# Antibody substitutions at an interface with ribosomal protein L7ae

Target, 50S ribosomal protein L7ae from Acidaminobacter: MNNAFLTLLGFAQKAGKLVAGEDTVHIALKKRKVKLLIVAGDASDNTKDRANQWKASFNVELLDVLDKDTLSQAIGKSNRALIGVVDQGFATQMLKLNRAPETSESEDALVSESPLDADSMEKTGE

Starting antibody Fv: VH: EVQLVESGGGLIQPGGSLRLSCAASGLTLSVYAMSWVRQAPGKGLEWVSVILPLGTKHYADSVKGRFTISRDNSKNTLYLQMNSLRAEDTAVYYCAREGATGLSWGQGTLVTVSS VL: DIQMTQSPSSLSASVGDRVTITCQASQDINIFLNWYQQKPGKAPKLLIYDASSLETGVPSRFSGSGSGTDFTFTISSLQPEDIATYYCQQERSNPWTFGQGTRLEIK

Predicted starting complex, target first:
């Protein structure tokens, strides 16, 4: 589960579909560009309160997952507690991965077989 | 329609206590940051207190230790408990919701602290 | 807390004049600054958000500019109905603090 999610985060970052950091995410929210908000599970109470306020104010989905180091490393940054996903396709897949039951990590329900691998990255990469 | 209606203001002597209420309709109060903002007669707007969605509270230095913000989610109502009132606390008190851009305001309730 | 310093505290101008009000933040607030108009006995009304964006229904004679710590609010051609007190407010972080206000009167 975490492996597929983090891989998808990396793809979204490479595609230029993420914004990271509190001010950058806030500006993107005000422009209605954020489709999914991600807050690190070990973020401060102030940061989590801000993320939840934004979920309500901007009517966006919020994932409270993992930790700052794990999320930051996946996107090639450091010390990032907040990430905004600015593409609906990536947001939908990240939400799907977060809700998918744990069967076997690489089996038939995995994201690498679903639209991301078949549709966007491989076709545009070639 | 979103409405915020303040009540509980009145005339009180210095050292007294009052509790202000703000009844919300058209929104679930607990999912927003909710504030009290006051305005003394002929003076500017002064932020007083905020309660954030997860329950974190902040207070202006001028009211710390005397005022307590709280909410009752079952009544969809915000409260400001004001103790040890001073003449300087005389103001119109507004309930406000922190929105996507700026504040949504109630109409205010007047608190007068006078002998 | 972020302190907001507004100037001038009061201002008199004639109809048709250009009016400028400034607001300074005690620390970097990026673009997260709003301008409100308040008429006597009324709650404040949002005019400008995000430093320079005009709220829906607000006349185009109102404008704002700035980022970081220094912000400007402008009325390009003052009208009689613009008599009010104007406030800046930061929304960079809680608590969302206000400037002291600028009272605008017509000469």
């Amino acid at each position: 589960m975490n492996n597929a999610f983090l891989t998808l985060l990396g793809f979204a970052q490479k595609a230029g579909k993420l914004v990271a950091g509190e001010d950058t995410v806030h500006i993107a929210l005000k422009k209605r560009k954020v489709k999914l908000l991600i807050v690190a599970g070990d973020a401060s109470d102030n940061t989590k309160d801000r993320a939840n306020q934004w979920k309500a104010s901007f009517n966006v989905e919020l994932l409270d997952v993992l930790d700052k180091d794990t999320l930051s490393q996946a996107i090639g940054k450091s010390n990032r507690a907040l990430i905004g996903v600015v593409d609906q396709g990536f947001a939908t897949q990240m939400l799907k991965l977060n809700r998918a039951p744990e069967t076997s990590e690489s089996e038939d329900a995995l994201v690498s077989e679903s639209p991301l691998d078949a549709d966007s990255m491989e076709k545009t990469g070639e | 329609e979103v409405q915020l209606v303040e009540s509980g203001g009145g005339l009180i002597q210095p050292g007294g206590s009052l509790r202000l209420s703000c009844a919300a309709s058209g929104l679930t109060l607990s999912v927003y940051a909710m504030s009290w903002v006051r305005q003394a007669p002929g003076k500017g707007l002064e932020w007083v207190s905020v309660i954030l969605p997860l329950g974190t509270k902040h207070y202006a230095d001028s009211v710390k230790g005397r005022f307590t913000i709280s909410r009752d989610n079952s009544k969809n109502t915000l409260y400001l408990q004001m103790n040890s009132l001073r003449a300087e606390d005389t103001a119109v008190y507004y309930c406000a919701r922190e929105g996507a851009t700026g504040l949504s305001w109630g109409q205010g309730t007047l608190v007068t602290v006078s002998s | 807390d972020i302190q907001m310093t507004q100037s001038p505290s009061s201002l008199s101008a004639s109809v048709g004049d250009r009016v400028t009000i400034t607001c300074q933040a005690s620390q970097d607030i990026n673009i997260f600054l709003n301008w409100y108009q308040q008429k006597p006995g009324k709650a404040p009304k949002l005019l400008i958000y995000d430093a320079s964006s005009l709220e829906t229904g607000v006349p185009s004679r109102f404008s704002g500019s700035g980022s970081g710590t220094d912000f400007t609010f402008t009325i390009s051609s003052l009208q009689p109905e613009d008599i009010a007190t104007y406030y800046c407010q930061q929304e960079r972080s809680n608590p969302w603090t206000f400037g002291q206000g600028t009272r605008l009167e017509i000469k």

The starting design sat against a helical surface of the target. Its light chain met D23, H26, I27, K30 and R50, while its heavy chain reached K30, K48, D49, Q53, A56 and F58. Antibody residues carry the prefix H: (heavy) or L: (light) and are numbered sequentially along each chain; target residues have no prefix.

All structures and effects reported here were computed by structure prediction, and none was measured. Each mutant was made from the running best, initially the starting design, and compared with it.

## CDR-H2 and the contacts at D49, Q53 and D23

With H:L52->K + H:P53->I, the modelled interaction became much weaker. H:L52 had rested against D49 and H:P53 against Q53, but the mutant could not be placed reliably on the target. Burying a lysine or losing proline's constraint on the loop could each have been costly, and the two were not separated.

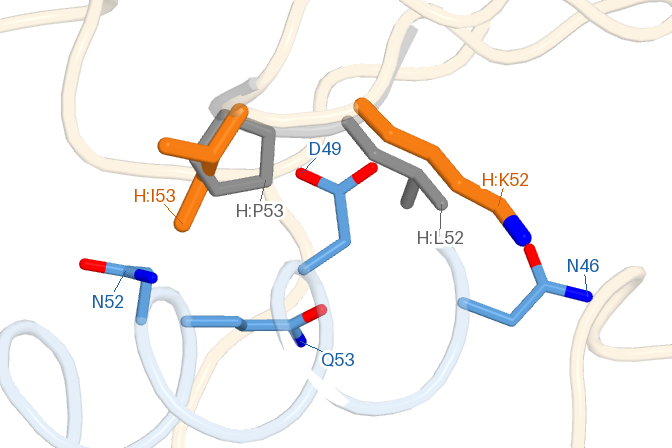
H:L52->K + H:P53->I overlaid on the earlier pose near N46, D49, N52 and Q53, with old side chains gray, new ones orange and target residues blue. Dashes in these pictures mark polar contacts in a single prediction; the text follows the consensus of the predictions, so the two can differ.

The mutant H:L52->T + H:T56->V was also predicted to bind far more weakly, with no dependable pose. Threonine offered less nonpolar surface than the leucine beside D49, and valine lacked the hydroxyl with which H:T56 could hydrogen-bond to that aspartate. Either loss may have mattered.

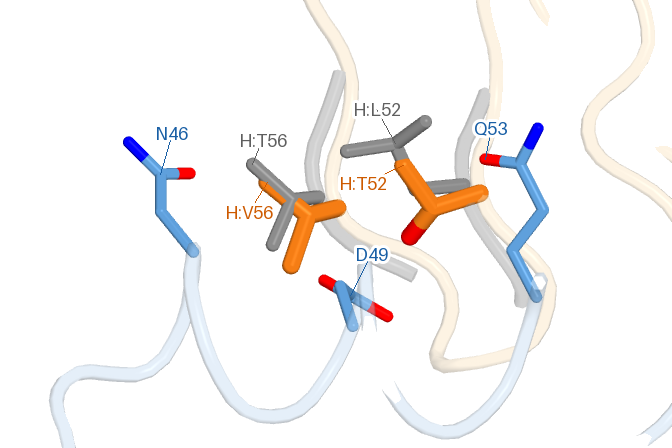
H:L52->T + H:T56->V overlaid on the earlier pose near N46, D49 and Q53.

Combining H:P53->K + L:R92->T greatly weakened the modelled interaction and left the binding geometry uncertain. This pair removed both the proline lying against Q53 and the arginine that formed a salt bridge with D23, so neither substitution could be singled out.

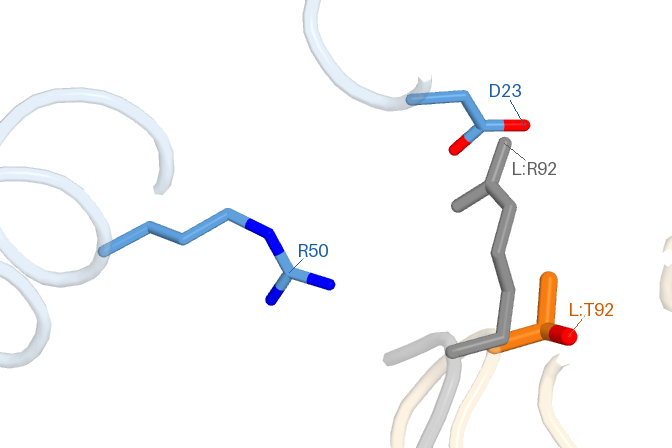
L:R92->T overlaid on the earlier pose near D23 and R50.

H:L54->Y was predicted to bind much more weakly. The leucine had nestled against K48 and D49, with its backbone hydrogen-bonded to D49. No reliable pose emerged for tyrosine, whose larger, rigid ring may not have fitted this close approach to the helix.

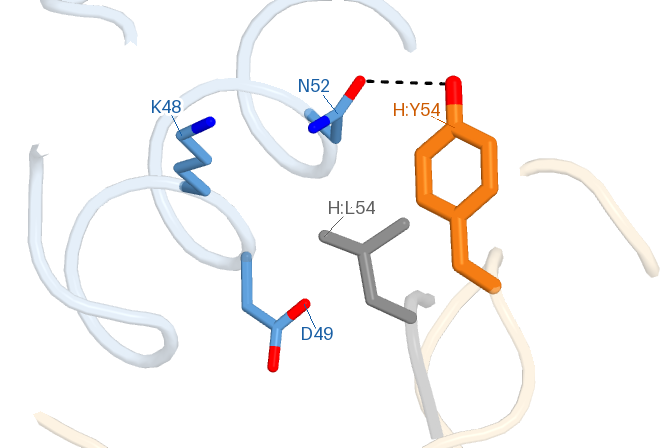
H:L54->Y with target residues K48, D49 and N52.

## CDR-H3 beside S57 and K30

H:G99->S made the modelled interaction weaker. Glycine and serine both only grazed S57, so the contacts did not explain the decline.

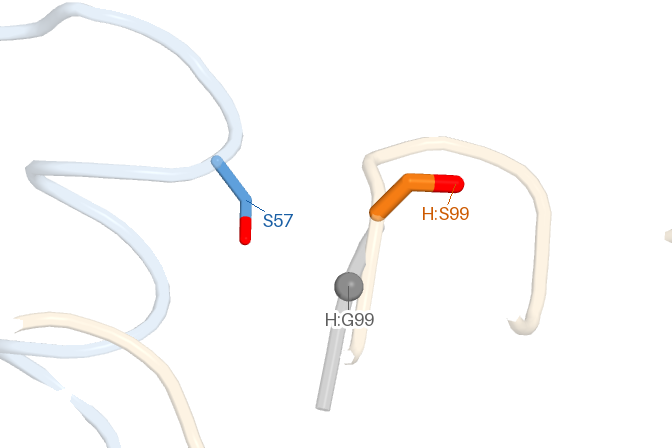
H:G99->S with target residue S57.

The mutant H:T101->F was predicted to bind much more tightly and became the running best. Threonine had scarcely reached K30, whereas phenylalanine lay against it. Lysine has a long hydrocarbon stem beneath its charged tip, and covering that stem with an aromatic ring plausibly supplied the gain.

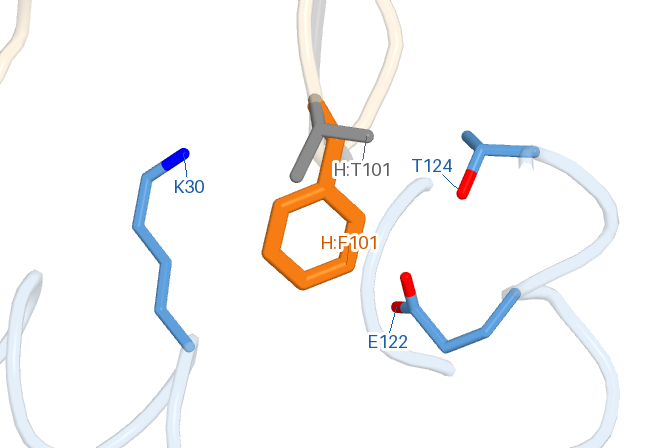
H:T101->F with K30, E122 and T124, the previous binder overlaid on the new pose.

On this new background, H:G99->N was predicted to bind more weakly. Like serine, asparagine made only marginal contact with S57. The two results suggested that the loop depended on glycine's small size or backbone freedom.

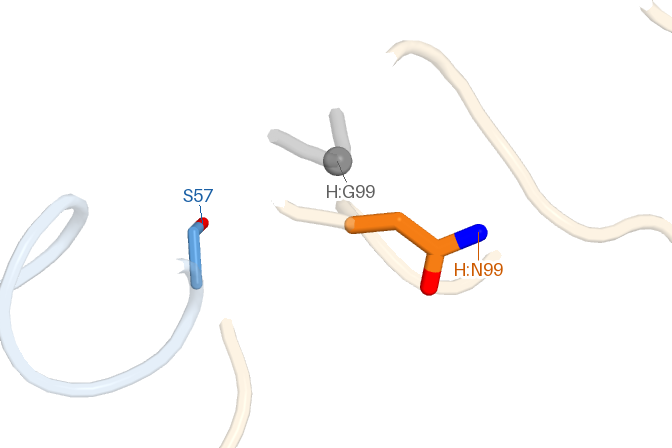
H:G99->N with target residue S57.

## The light chain along D23 to K30

The modelled interaction grew much weaker with L:R92->L. Arginine had packed against D23 and paired with its charge, despite lying near the positive R50. Leucine made only a backbone hydrogen bond to R50. The pose shifted, and D23 also lost its hydrogen bond with L:N30 and its packing with L:F32, suggesting that a polar partner at L:92 helped hold the neighbouring contacts in place.

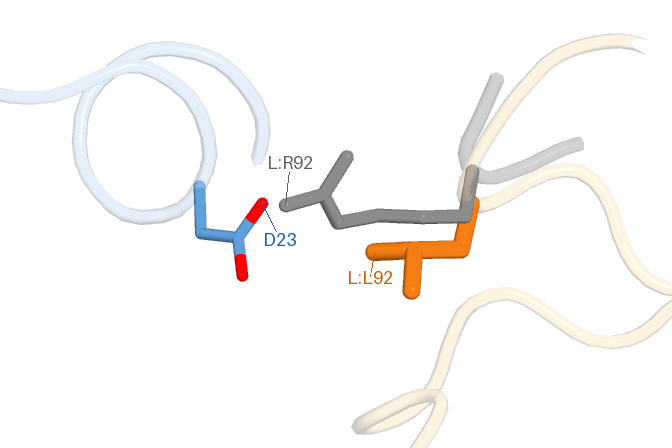
L:R92->L with target residue D23.

L:F32->R led to far weaker predicted binding, without a trustworthy pose. The phenylalanine had spanned D23, H26, I27 and K30 along a helix face. Arginine probably replaced that broad nonpolar surface poorly, and it may also have brought positive charge close to K30.

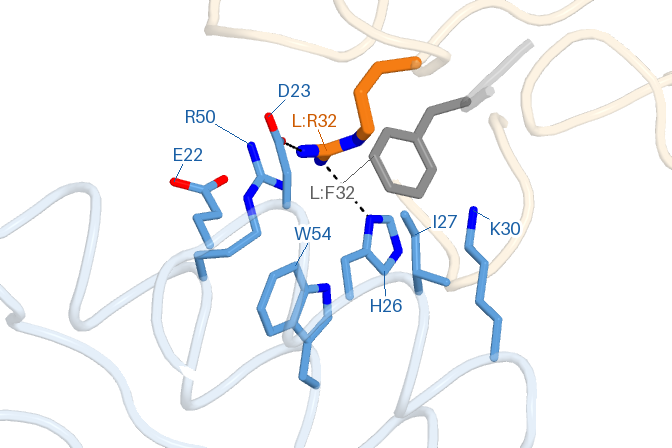
L:F32->R with target residues E22, D23, H26, I27, K30, R50 and W54.

## The heavy chain along D45 to Q53

H:T56->R + L:S53->N strengthened the modelled interaction, and both substitutions entered the running best. Where threonine had hydrogen-bonded to D49, arginine formed a salt bridge with it, lay against D45, and hydrogen-bonded to N46 and the D45 backbone. A long, positive side chain suited this acidic patch. Neither residue at L:53 contacted the target consistently, making arginine the likelier source of the gain, although it was not tested alone.

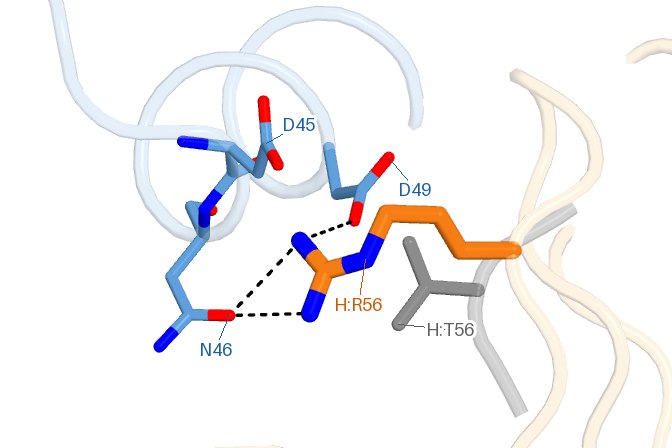
H:T56->R with target residues D45, N46 and D49.

The mutant H:A33->L was predicted to bind far more weakly. Leucine still packed against Q53, as alanine had, and L:I31 gained contact with I27. However, H:Y32 lost its packing with A56, H:P53 with N52, and H:L54 with K48. The added bulk appeared to push the surrounding heavy-chain loops off the helix.

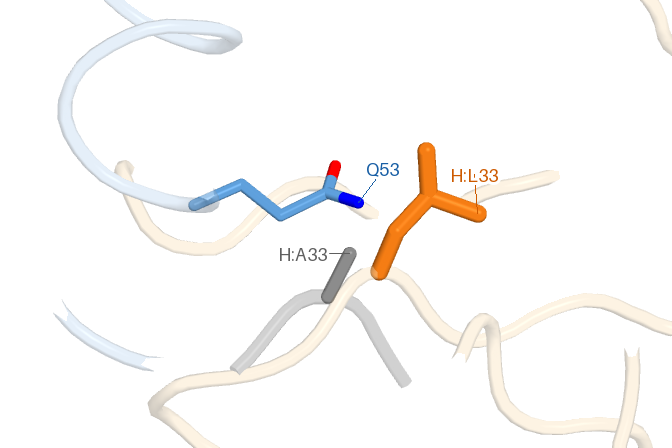
H:A33->L with target residue Q53.

## CDR-L3, CDR-L1 and CDR-H3 across the site

L:R92->H left the modelled interaction essentially unchanged, and arginine was retained. Histidine replaced the salt bridge to D23 with a hydrogen bond, kept the backbone bond to R50, and eased the like-charge pairing with that residue. Set beside the leucine result, this suggested that a polar contact with D23 mattered more than a full positive charge.

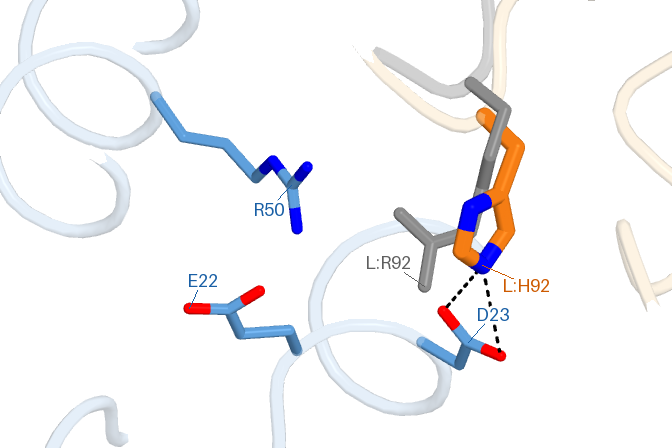
L:R92->H with target residues E22, D23 and R50.

With L:F32->S, predicted binding fell sharply and no pose was well defined. Serine was presumably too small to cover the face from D23 to K30. Since both a long charged residue and a small polar one had weakened the modelled interaction, the ring's nonpolar surface seemed important.

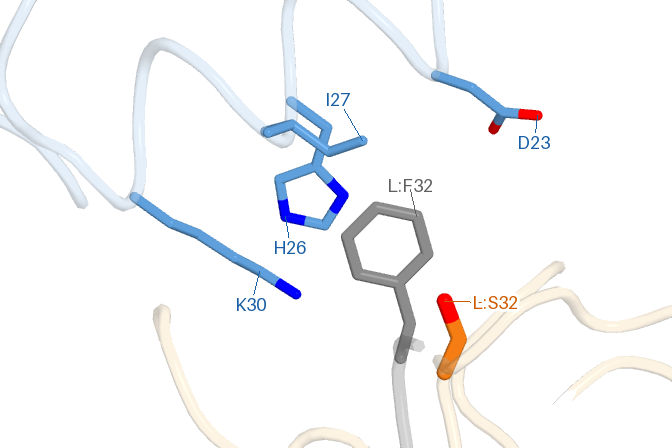
L:F32->S with target residues D23, H26, I27 and K30.

H:E98->Y was predicted to bind more tightly and was carried forward. It gave up glutamate's hydrogen bond to Q53, and tyrosine only brushed Q53 and S57. Elsewhere, L:Y49 gained a hydrogen bond to the K123 backbone. The local contacts did not explain the improvement, which may have been indirect.

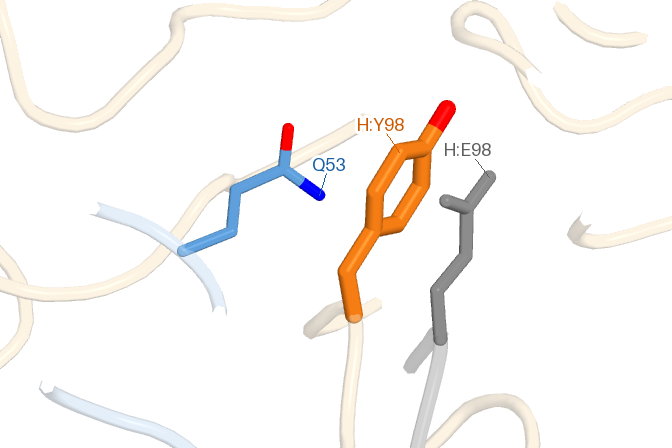
H:E98->Y with target residue Q53.

## The assembled interface

The best design carried H:T56->R + H:E98->Y + H:T101->F + L:S53->N. It had a confidently modelled interface and was predicted to bind much more tightly than the starting design.

Final antibody Fv: VH: EVQLVESGGGLIQPGGSLRLSCAASGLTLSVYAMSWVRQAPGKGLEWVSVILPLGRKHYADSVKGRFTISRDNSKNTLYLQMNSLRAEDTAVYYCARYGAFGLSWGQGTLVTVSS VL: DIQMTQSPSSLSASVGDRVTITCQASQDINIFLNWYQQKPGKAPKLLIYDASNLETGVPSRFSGSGSGTDFTFTISSLQPEDIATYYCQQERSNPWTFGQGTRLEIK

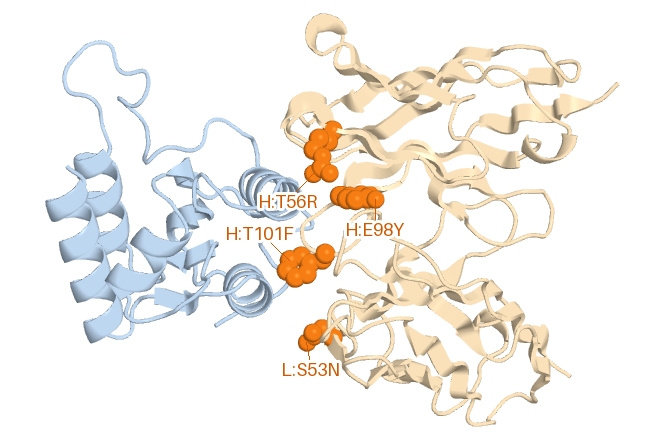
The final complex, with the target pale blue, the binder pale orange and side chains differing from the start shown as orange spheres.

Besides the helices, this design engaged a loop near the target's C terminus. H:R97 formed salt bridges with D117 and D119, L:E55 paired with K123, and H:F101 lay against S120 and K123 as well as K30.

Overall, the predictions favored surrounding K30 with aromatic rings at L:32 and H:101, alongside the acidic L:D50 and L:E91, whose salt bridges were never varied. They favored a polar partner for D23 at L:92, either arginine or histidine, and probably arginine at H:56 for D45, N46 and D49. Tyrosine was preferred to glutamate at H:98. Where the heavy chain approached the helix closely, the models supported keeping H:A33, H:L54 and H:G99 and, less certainly because they were changed only in pairs, H:L52 and H:P53. The changes to avoid were added bulk at those close approaches, a nonpolar residue at L:92, and loss of the ring at L:32.